Q: The target is a DUF7344 domain-containing protein from Haladaptatus, possibly just one domain of it, and the binder is an 84-residue minibinder.

Target: MSADSEDSGKTNEPPDELSITTTLNLLTEQRRRLIIDTLQQNEPPLAVADLAKEVTIRENDTSMPEVDDDEVLRTYMSLYHNHIPRLVDAEVVEYEQERDVVGLSKHSEQVADVLSAISDSELRNEESA

Starting design: MERFAELYRRFLRLEEGPDSEEFWELLREVFREFLYAEEEYREAEERGEDEEEIREARRPFRLYLILVQAVAALYYRYFRGEDQ

Predicted starting complex, target first:
């Protein structure tokens, strides 16, 4: 008699890894690269508004006095409606709605590792004809 | 809160008759109130205020969070191309 329906302890889940294809697709957008980098460099969770301000500053490569409030707002909308949901779906970040904050999730380290490797490989471009 | 109710009524009017410039202006005003309420809530938690003072700061934060997200969602739905 199969009375083994008690605990569906399913330990047969796939390895806790994100596919390289998904990882690279996430990293095609500069804004998403900046989000991940910012969360790695600060103590998450971060408020989405603070993240939007930091991303705006870094995208414009300008000093703080030139940060346009309208651009911060547009960045906030883009993060909330586009980039954060995609990162949440991939379990790279987590979003806490009641506080409007974003933290790192289980795939963040592997994505950050790939991001680092991509940056390093820039210096090893080989021009072979 | 009288300010919140004013902004909420504007949202309801724009929901019925969308106008890009009025939506943007509303979104800007709501975002400003949201940022202020968020800072007040954060500061109340950091100062270790008693539970009642934290709850008083949390309430406007939650209200403006709901509103900014609702206005932003509707704006995005009507004017998605401007996000790119």
């Amino acid at each position: 008699m199969s009375a083994d329906s008690e605990d569906s302890g399913k330990t047969n889940e796939p390895p806790d890894e994100l596919s390289i294809t998904t990882t690279l697709n996430l990293l095609t957008e500069q804004r998403r690269r900046l989000i991940i980098d910012t969360l790695q460099q600060n103590e998450p969770p971060l408020a989405v508004a603070d993240l939007a301000k930091e991303v705006t500053i870094r995208e414009n490569d300008t000093s703080m006095p030139e940060v346009d409030d309208d651009e911060v707002l547009r960045t906030y909308m883009s993060l909330y409606h586009n980039h954060i949901p995609r990162l949440v779906d991939a379990e790279v970040v987590e979003y806490e709605q009641e506080r409007d904050v974003v933290g790192l999730s289980k795939h963040s380290e592997q994505v950050a590792d790939v991001l680092s490797a991509i940056s390093d490989s820039e210096l090893r471009n080989e021009e072979s004809a | 809160m009288e300010r919140f109710a004013e902004l909420y009524r504007r949202f309801l009017r724009l929901e019925e008759g969308p106008d890009s410039e009025e939506f943007w202006e509303l979104l800007r005003e709501v975002f400003r109130e949201f940022l202020y309420a968020e800072e007040e809530y954060r500061e109340a938690e950091e100062r270790g205020e008693d539970e009642e003072e934290i709850r008083e700061a949390r309430r406007p934060f939650r209200l403006y969070l709901i509103l900014v997200q609702a206005v932003a969602a509707l704006y995005y739905r009507y004017f998605r191309g401007e996000d790119q």

How does the starting design sit?

A: All structures and binding changes here are computed, not measured in a lab. The binder uses its second and third helices. On helix 2, W24, L27, F31 and F34 cover a largely hydrophobic stretch that includes target V72, L73, Y76 and M77. Binder R28, R42 and E45 form salt bridges with target D70, D50 and R99, respectively.

On helix 3, F61, R62 and L65 lie against target R99, E98 and D100. Binder Q69 hydrogen-bonds to target Y80 and Y95, A72 and Y75 meet target M77, and binder Y76 rests against target H81. This is the initial working design.

Q: True or false: R28H+E45D binds less tightly than the working design.

A: True, it is predicted to bind far less tightly. Binder H28 keeps only a hydrogen bond where arginine had a salt bridge with target D70, and the shorter D45 loses target R99. Binder Y75 also leaves target M77. The loss cannot be assigned to either edit alone.

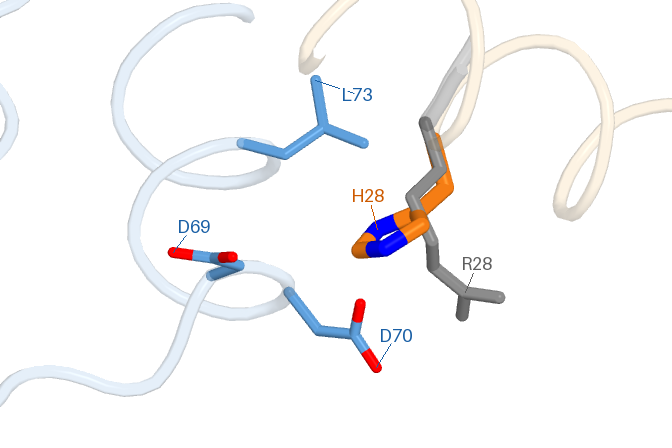
R28H near target D69, D70 and L73, with the old side chain gray, the new one orange and target residues blue. In every panel, a dashed line is a polar contact in that particular model; a bond that most other predictions lack is treated as absent in the text.

Q: Following A73E+Y75R, how does the binder compare?

A: Its predicted binding is worse. Binder E73 gains a hydrogen bond to target Y80, but binder Q69 loses its own and picks up target Q97. The new R75 touches target M77 and H81 while bringing positive charge near target R74, a possible source of repulsion.

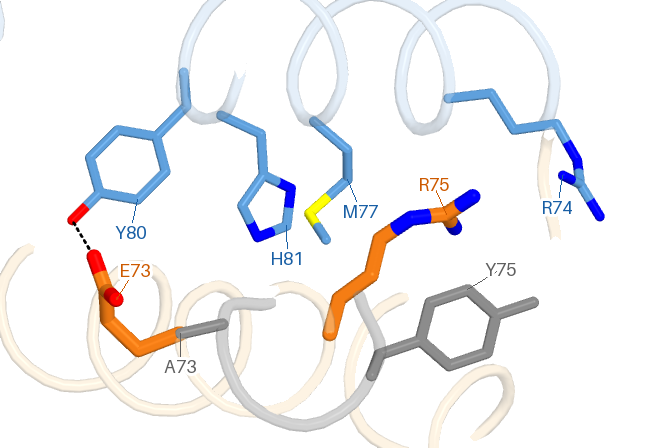
A73E and Y75R with target R74, M77, Y80 and H81.

Q: Rate W24M+Y41W as a modification.

A: Very harmful, the prediction says. Binder W24 spans target D70, L73, R74 and M77, whereas methionine only grazes L73. The new W41 leans more fully on target R99, but that apparently cannot make up for losing the broad ring at 24.

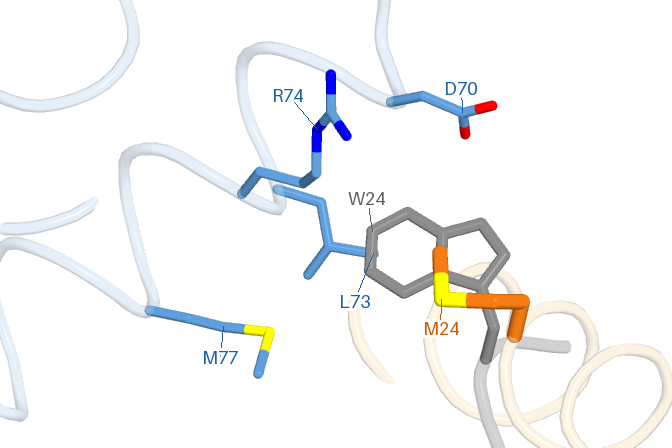
W24M beside target D70, L73, R74 and M77.

Q: Would swapping in L27Y+L65E+A72S be an upgrade?

A: No, a large predicted downgrade, and the variant cannot be placed reliably on the target. Its contacts are therefore unknown. The edits put polar groups at two binder positions facing target M77 and an acid where leucine meets target D100, and any of these could be costly.

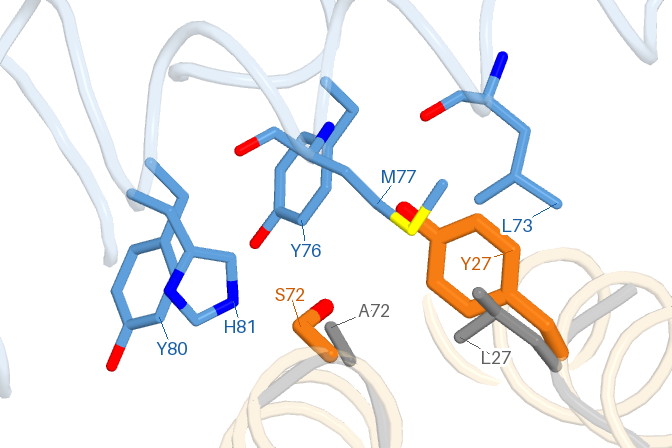
L27Y and A72S laid onto the earlier design's pose, with target L73, Y76, M77, Y80 and H81.

Q: How does Q69F+D83Q look?

A: Poor; modelled binding deteriorates. Binder F69 still lies against target Y80 but cannot make glutamine's hydrogen bonds to Y80 and Y95. Binder loop position 83 only skims the target either way, so the lost bonds are the likelier cause.

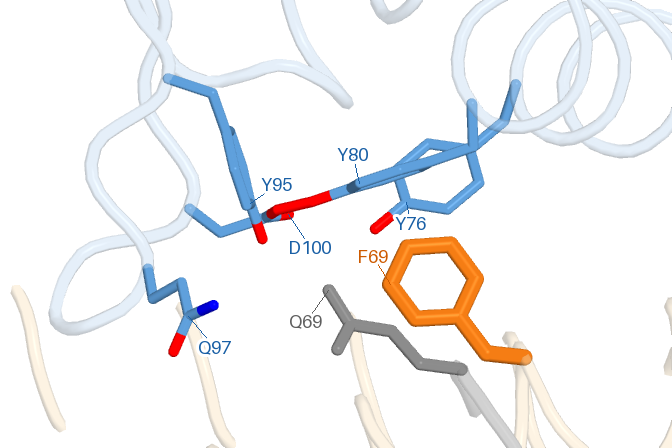
Q69F among target Y76, Y80, Y95, Q97 and D100.

Q: What's the verdict on E82L+D83S?

A: Neutral, with predicted binding about unchanged. Binder position 82 has no lasting contact before or after, and 83 gives up only a faint touch on target S78. This tail seems to contribute little.

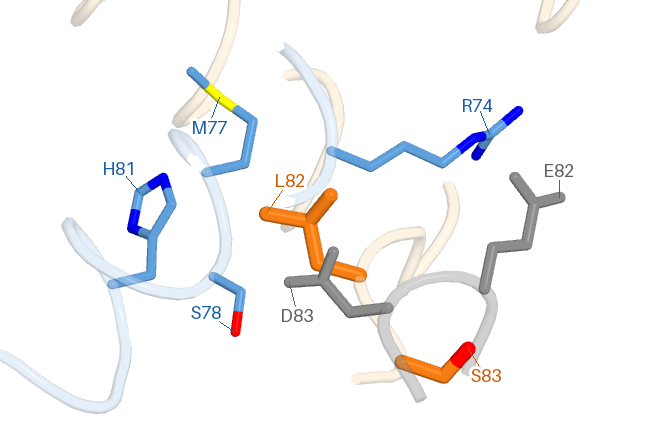
E82L and D83S near target R74, M77, S78 and H81.

Q: True or false: V68L+Q69H binds less tightly than the working design.

A: False; it is predicted to bind more tightly. Binder L68 settles against target Y76, which the shorter valine hardly reaches. Binder H69 stays against target Y80 and hydrogen-bonds to target Y76 and Y80, giving up Y95. Fuller packing with polar contacts retained may explain the gain, and both edits enter the working design.

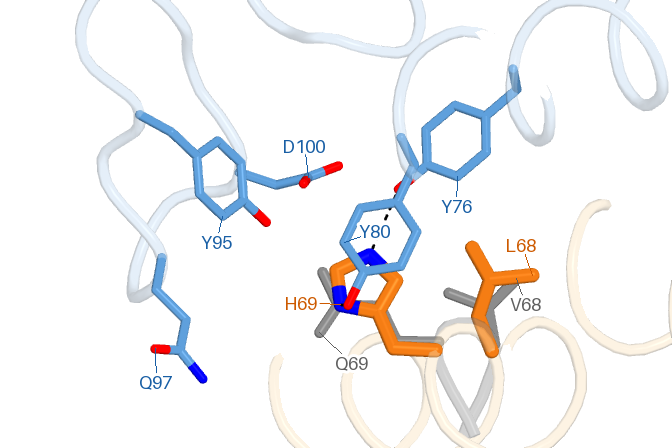
V68L and Q69H with target Y76, Y80, Y95, Q97 and D100.

Q: After L65R+A73D, how does binding compare?

A: It is computed to be better. Where leucine meets only target D100, binder R65 extends along Q97, E98 and D100 and hydrogen-bonds to the Q97 backbone. A long, positive side chain plausibly suits this acidic patch. Binder D73 adds a hydrogen bond to target H81, and binder F34 now reaches target D100.

In exchange, binder R62 lets go of target E98, and binder H69 loses its bond to target Y80. Both edits are carried forward.

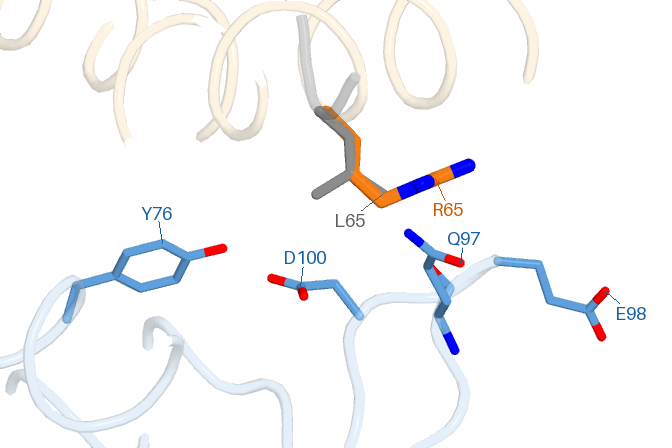
L65R beside target Y76, Q97, E98 and D100.

Q: How would you rate A72I+Y76F+R77A?

A: Beneficial, going by the prediction. Binder A72 touches only target M77, while isoleucine fills the space among target Y76, M77 and Y80. Binder F76 keeps target H81 and adds M77, and binder D73 shifts its hydrogen bond from target H81 to Y80. Binder position 77 has no stable contact in either form. Closer hydrophobic packing around target M77 is the likely benefit, and all three edits join the working design.

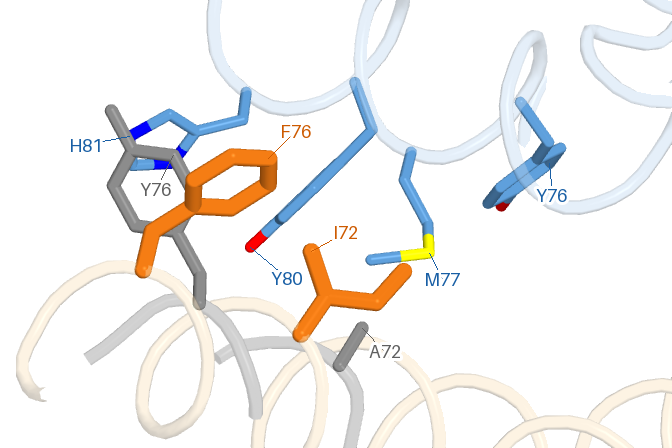
A72I and Y76F against target Y76, M77, Y80 and H81.

Q: Suppose someone swaps in Y41W+Y75R. Is that an upgrade?

A: No, more of a wash in the prediction. Binder W41 gains contact with target R99, while R75 keeps little of tyrosine's contact with target M77. The effects may cancel, or both may be small. Seeing Y41W tolerated here points further toward W24M as the cause of that earlier loss.

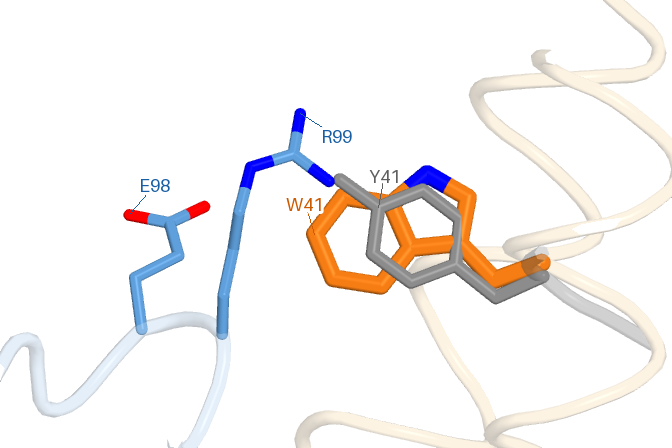
Y41W beside target E98 and R99.

Q: How does R28Q+E45D look for binding?

A: Unremarkable, with modelled binding about level. Binder Q28 hydrogen-bonds to target D70, binder W24 gains contact with D70, and D45 again loses target R99. Neither salt bridge seems essential in this design. R28H+E45D loses the same bridges and fares far worse, a gap the contacts don't explain, though the working design has changed in between.

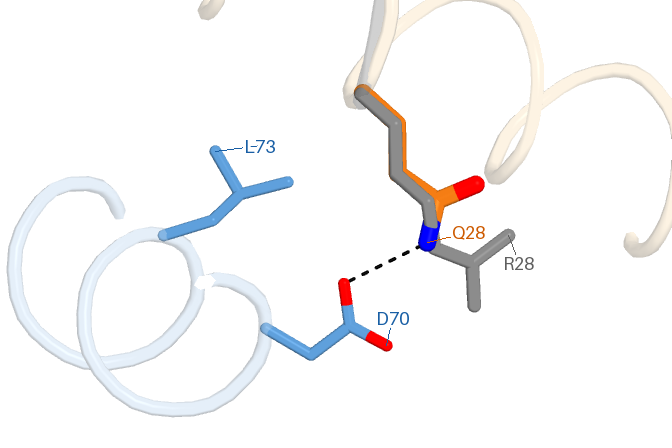
R28Q near target D70 and L73.

Q: And the verdict on H69Q+I72V?

A: Neutral; expected binding is much the same. Binder Q69 hydrogen-bonds to target Y76, Y95, Q97 and D100, while the smaller binder V72 keeps target M77 and Y80 but loses Y76. Added polar contacts may offset lighter packing. Neither edit is kept.

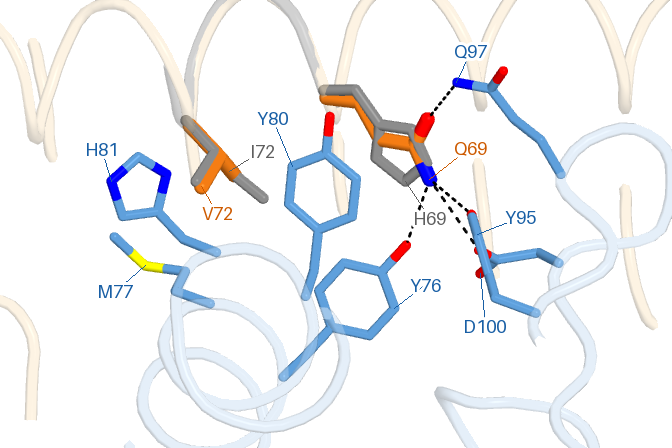
H69Q and I72V with target Y76, M77, Y80, H81, Y95, Q97 and D100.

Q: True or false: R65T+H69D binds less tightly than the working design.

A: True, and by a wide predicted margin. Binder T65 loses arginine's hold on target Q97 and D100. Binder D69 hydrogen-bonds to target Y80 instead of Y76, and binder D73 loses Y80. Removing a positive charge and adding a negative one near the target's acidic patch probably compounds the lost contacts.

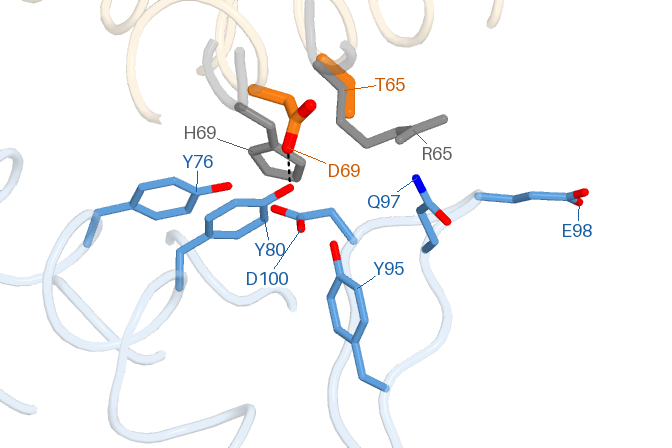
R65T and H69D with target Y76, Y80, Y95, Q97, E98 and D100.

Q: With F31L+L35M+D73Q, how does the binder compare?

A: It is predicted to bind far worse, with no trustworthy placement from which to read contacts. In the working design, binder F31 covers target V72, L73 and Y76, D73 bonds to target Y80, and L35 just brushes target A49. Losing the ring at 31 is a plausible cause, but this trial cannot isolate it.

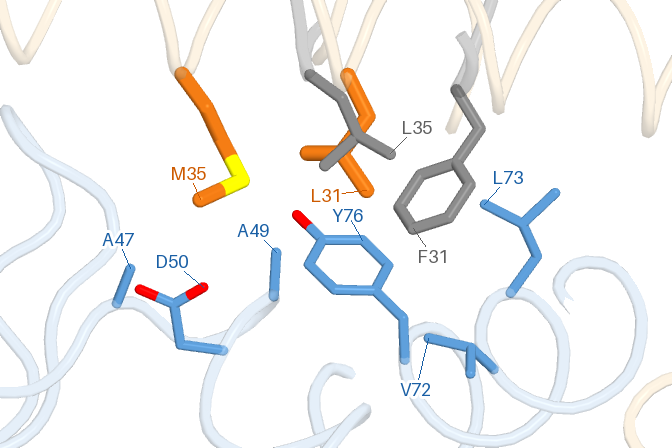
F31L and L35M with target A47, A49, D50, V72, L73 and Y76.

Q: Rate E38P+H69R.

A: Harmful, according to the prediction. Locally it looks attractive: binder R69 bonds to target Y95 and the Q97 backbone and forms a salt bridge with D100, while E38P removes a negative charge near that same aspartate. Yet binder R42 and E45 both lose their salt bridges, and binder R65 moves from target D100 toward E98. Proline lacks the backbone NH that a helix relies on, so it may distort helix 2.

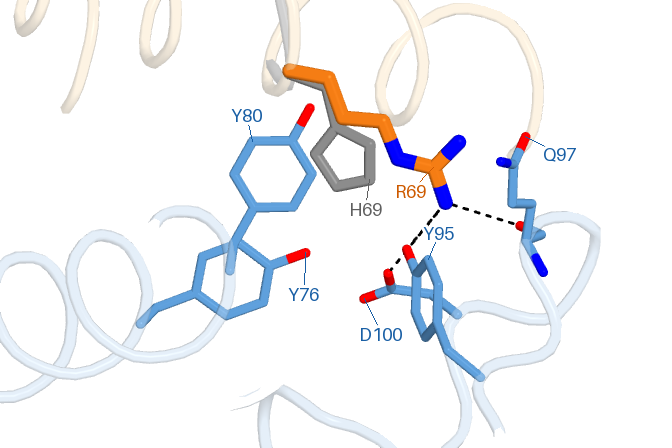
H69R among target Y76, Y80, Y95, Q97 and D100.

Q: Would F31Y+D73N be an upgrade?

A: No, it is predicted to come out about even. Binder Y31 keeps an aromatic ring against target L73 and Y76, though it loses target V72. Binder N73 only skirts target Y80 and H81, so aspartate's hydrogen bond to Y80 appears dispensable.

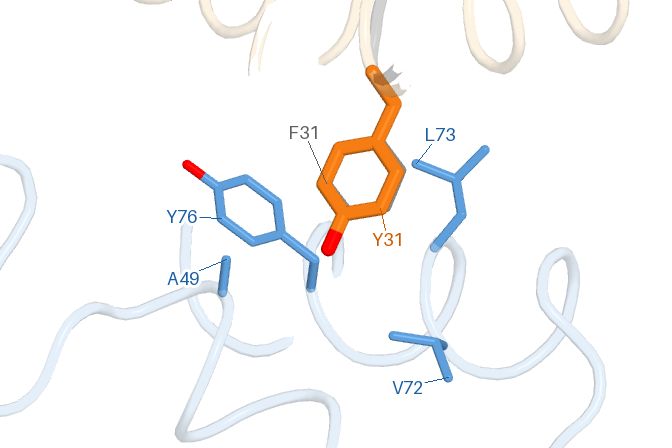
F31Y beside target A49, V72, L73 and Y76.

Q: How does L27V+R42K+F76K look?

A: Poor, with weaker computed binding. Binder K42 preserves the salt bridge to target D50. However, binder V27 moves from target M77 to L73, K76 keeps target H81 but loses M77, and D73 loses target Y80. Uncovering the hydrophobic methionine at two positions is the likeliest cost.

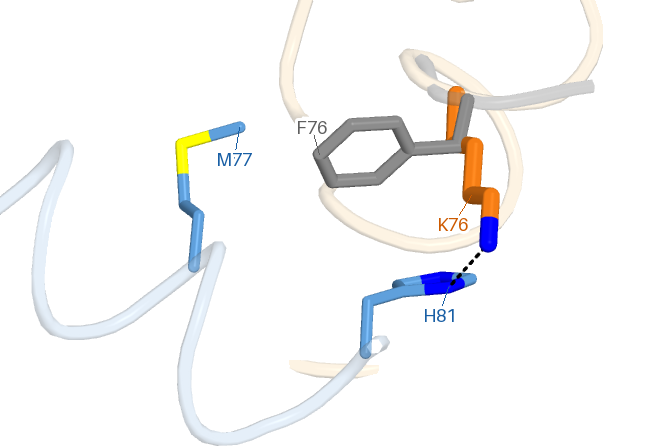
F76K near target M77 and H81.

Q: What's the verdict on L35I+F61S+F76I?

A: Unfavourable; predicted binding falls. Binder position 35 stays marginal beside target A49. Small, polar S61 gives up phenylalanine's contact with target R99, and binder E45 loses its bridge to that arginine too. Binder I76 misses target M77, as lysine does, suggesting that hydrophobicity alone cannot replace the ring's reach.

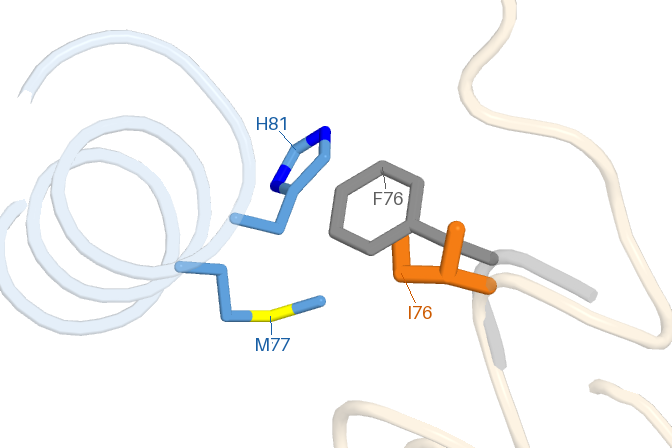
F76I near target M77 and H81.

Q: True or false: F31W+F34K+H69V binds less tightly than the working design.

A: True, it is predicted to bind less tightly. Binder W31 adds target A49 to its contacts, and K34 forms a salt bridge with target D100. But target Y76 loses both the ring of binder F34 and the hydrogen bond from binder H69, and binder D73 loses target Y80. Those losses seem to outweigh the gains.

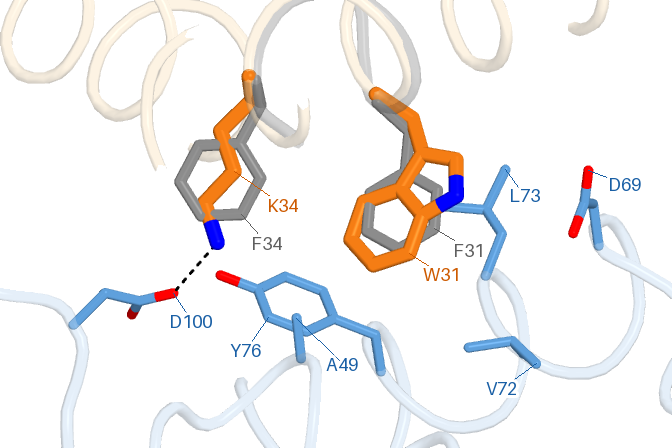
F31W and F34K with target A49, D69, V72, L73, Y76 and D100.

Q: Which design comes out best overall?

A: The one carrying L65R+V68L+Q69H+A72I+A73D+Y76F+R77A, all on helix 3. It is predicted to bind far better than the start, with a confidently modelled interface.

Final design: MERFAELYRRFLRLEEGPDSEEFWELLREVFREFLYAEEEYREAEERGEDEEEIREARRPFRLYRILLHAVIDLYFAYFRGEDQ

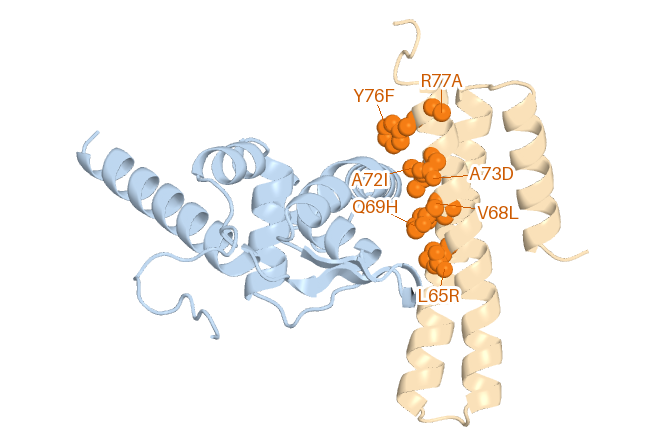
The whole final complex, with the target pale blue, the binder pale orange and the side chains that differ from the start as orange spheres.

Q: What does this target want from a binder?

A: The predictions favor close hydrophobic cover over target L73, Y76, M77 and Y80. On the binder, that means tryptophan at 24, leucine at 27 and 68, phenylalanine or tyrosine at 31, isoleucine or perhaps valine at 72, and phenylalanine at 34 and 76.

Beside target Q97 to D100, they favor binder F61, a long, positive R65, and histidine or glutamine at 69 to hydrogen-bond with the target's tyrosines. Aspartate or asparagine serves at binder position 73. The binder's salt bridges at 28 and 45 can be spared in at least one combination, while the one from 42 to target D50 survives with lysine. The tail at 82 and 83 seems to matter little.

The predictions argue against shrinking the binder's aromatic anchors, uncovering target Y76 or M77, putting acids at binder 65 or 69, and placing proline within helix 2. Because the edits come in groups, these preferences are inferences, and a new salt bridge alone is no assurance of better predicted binding.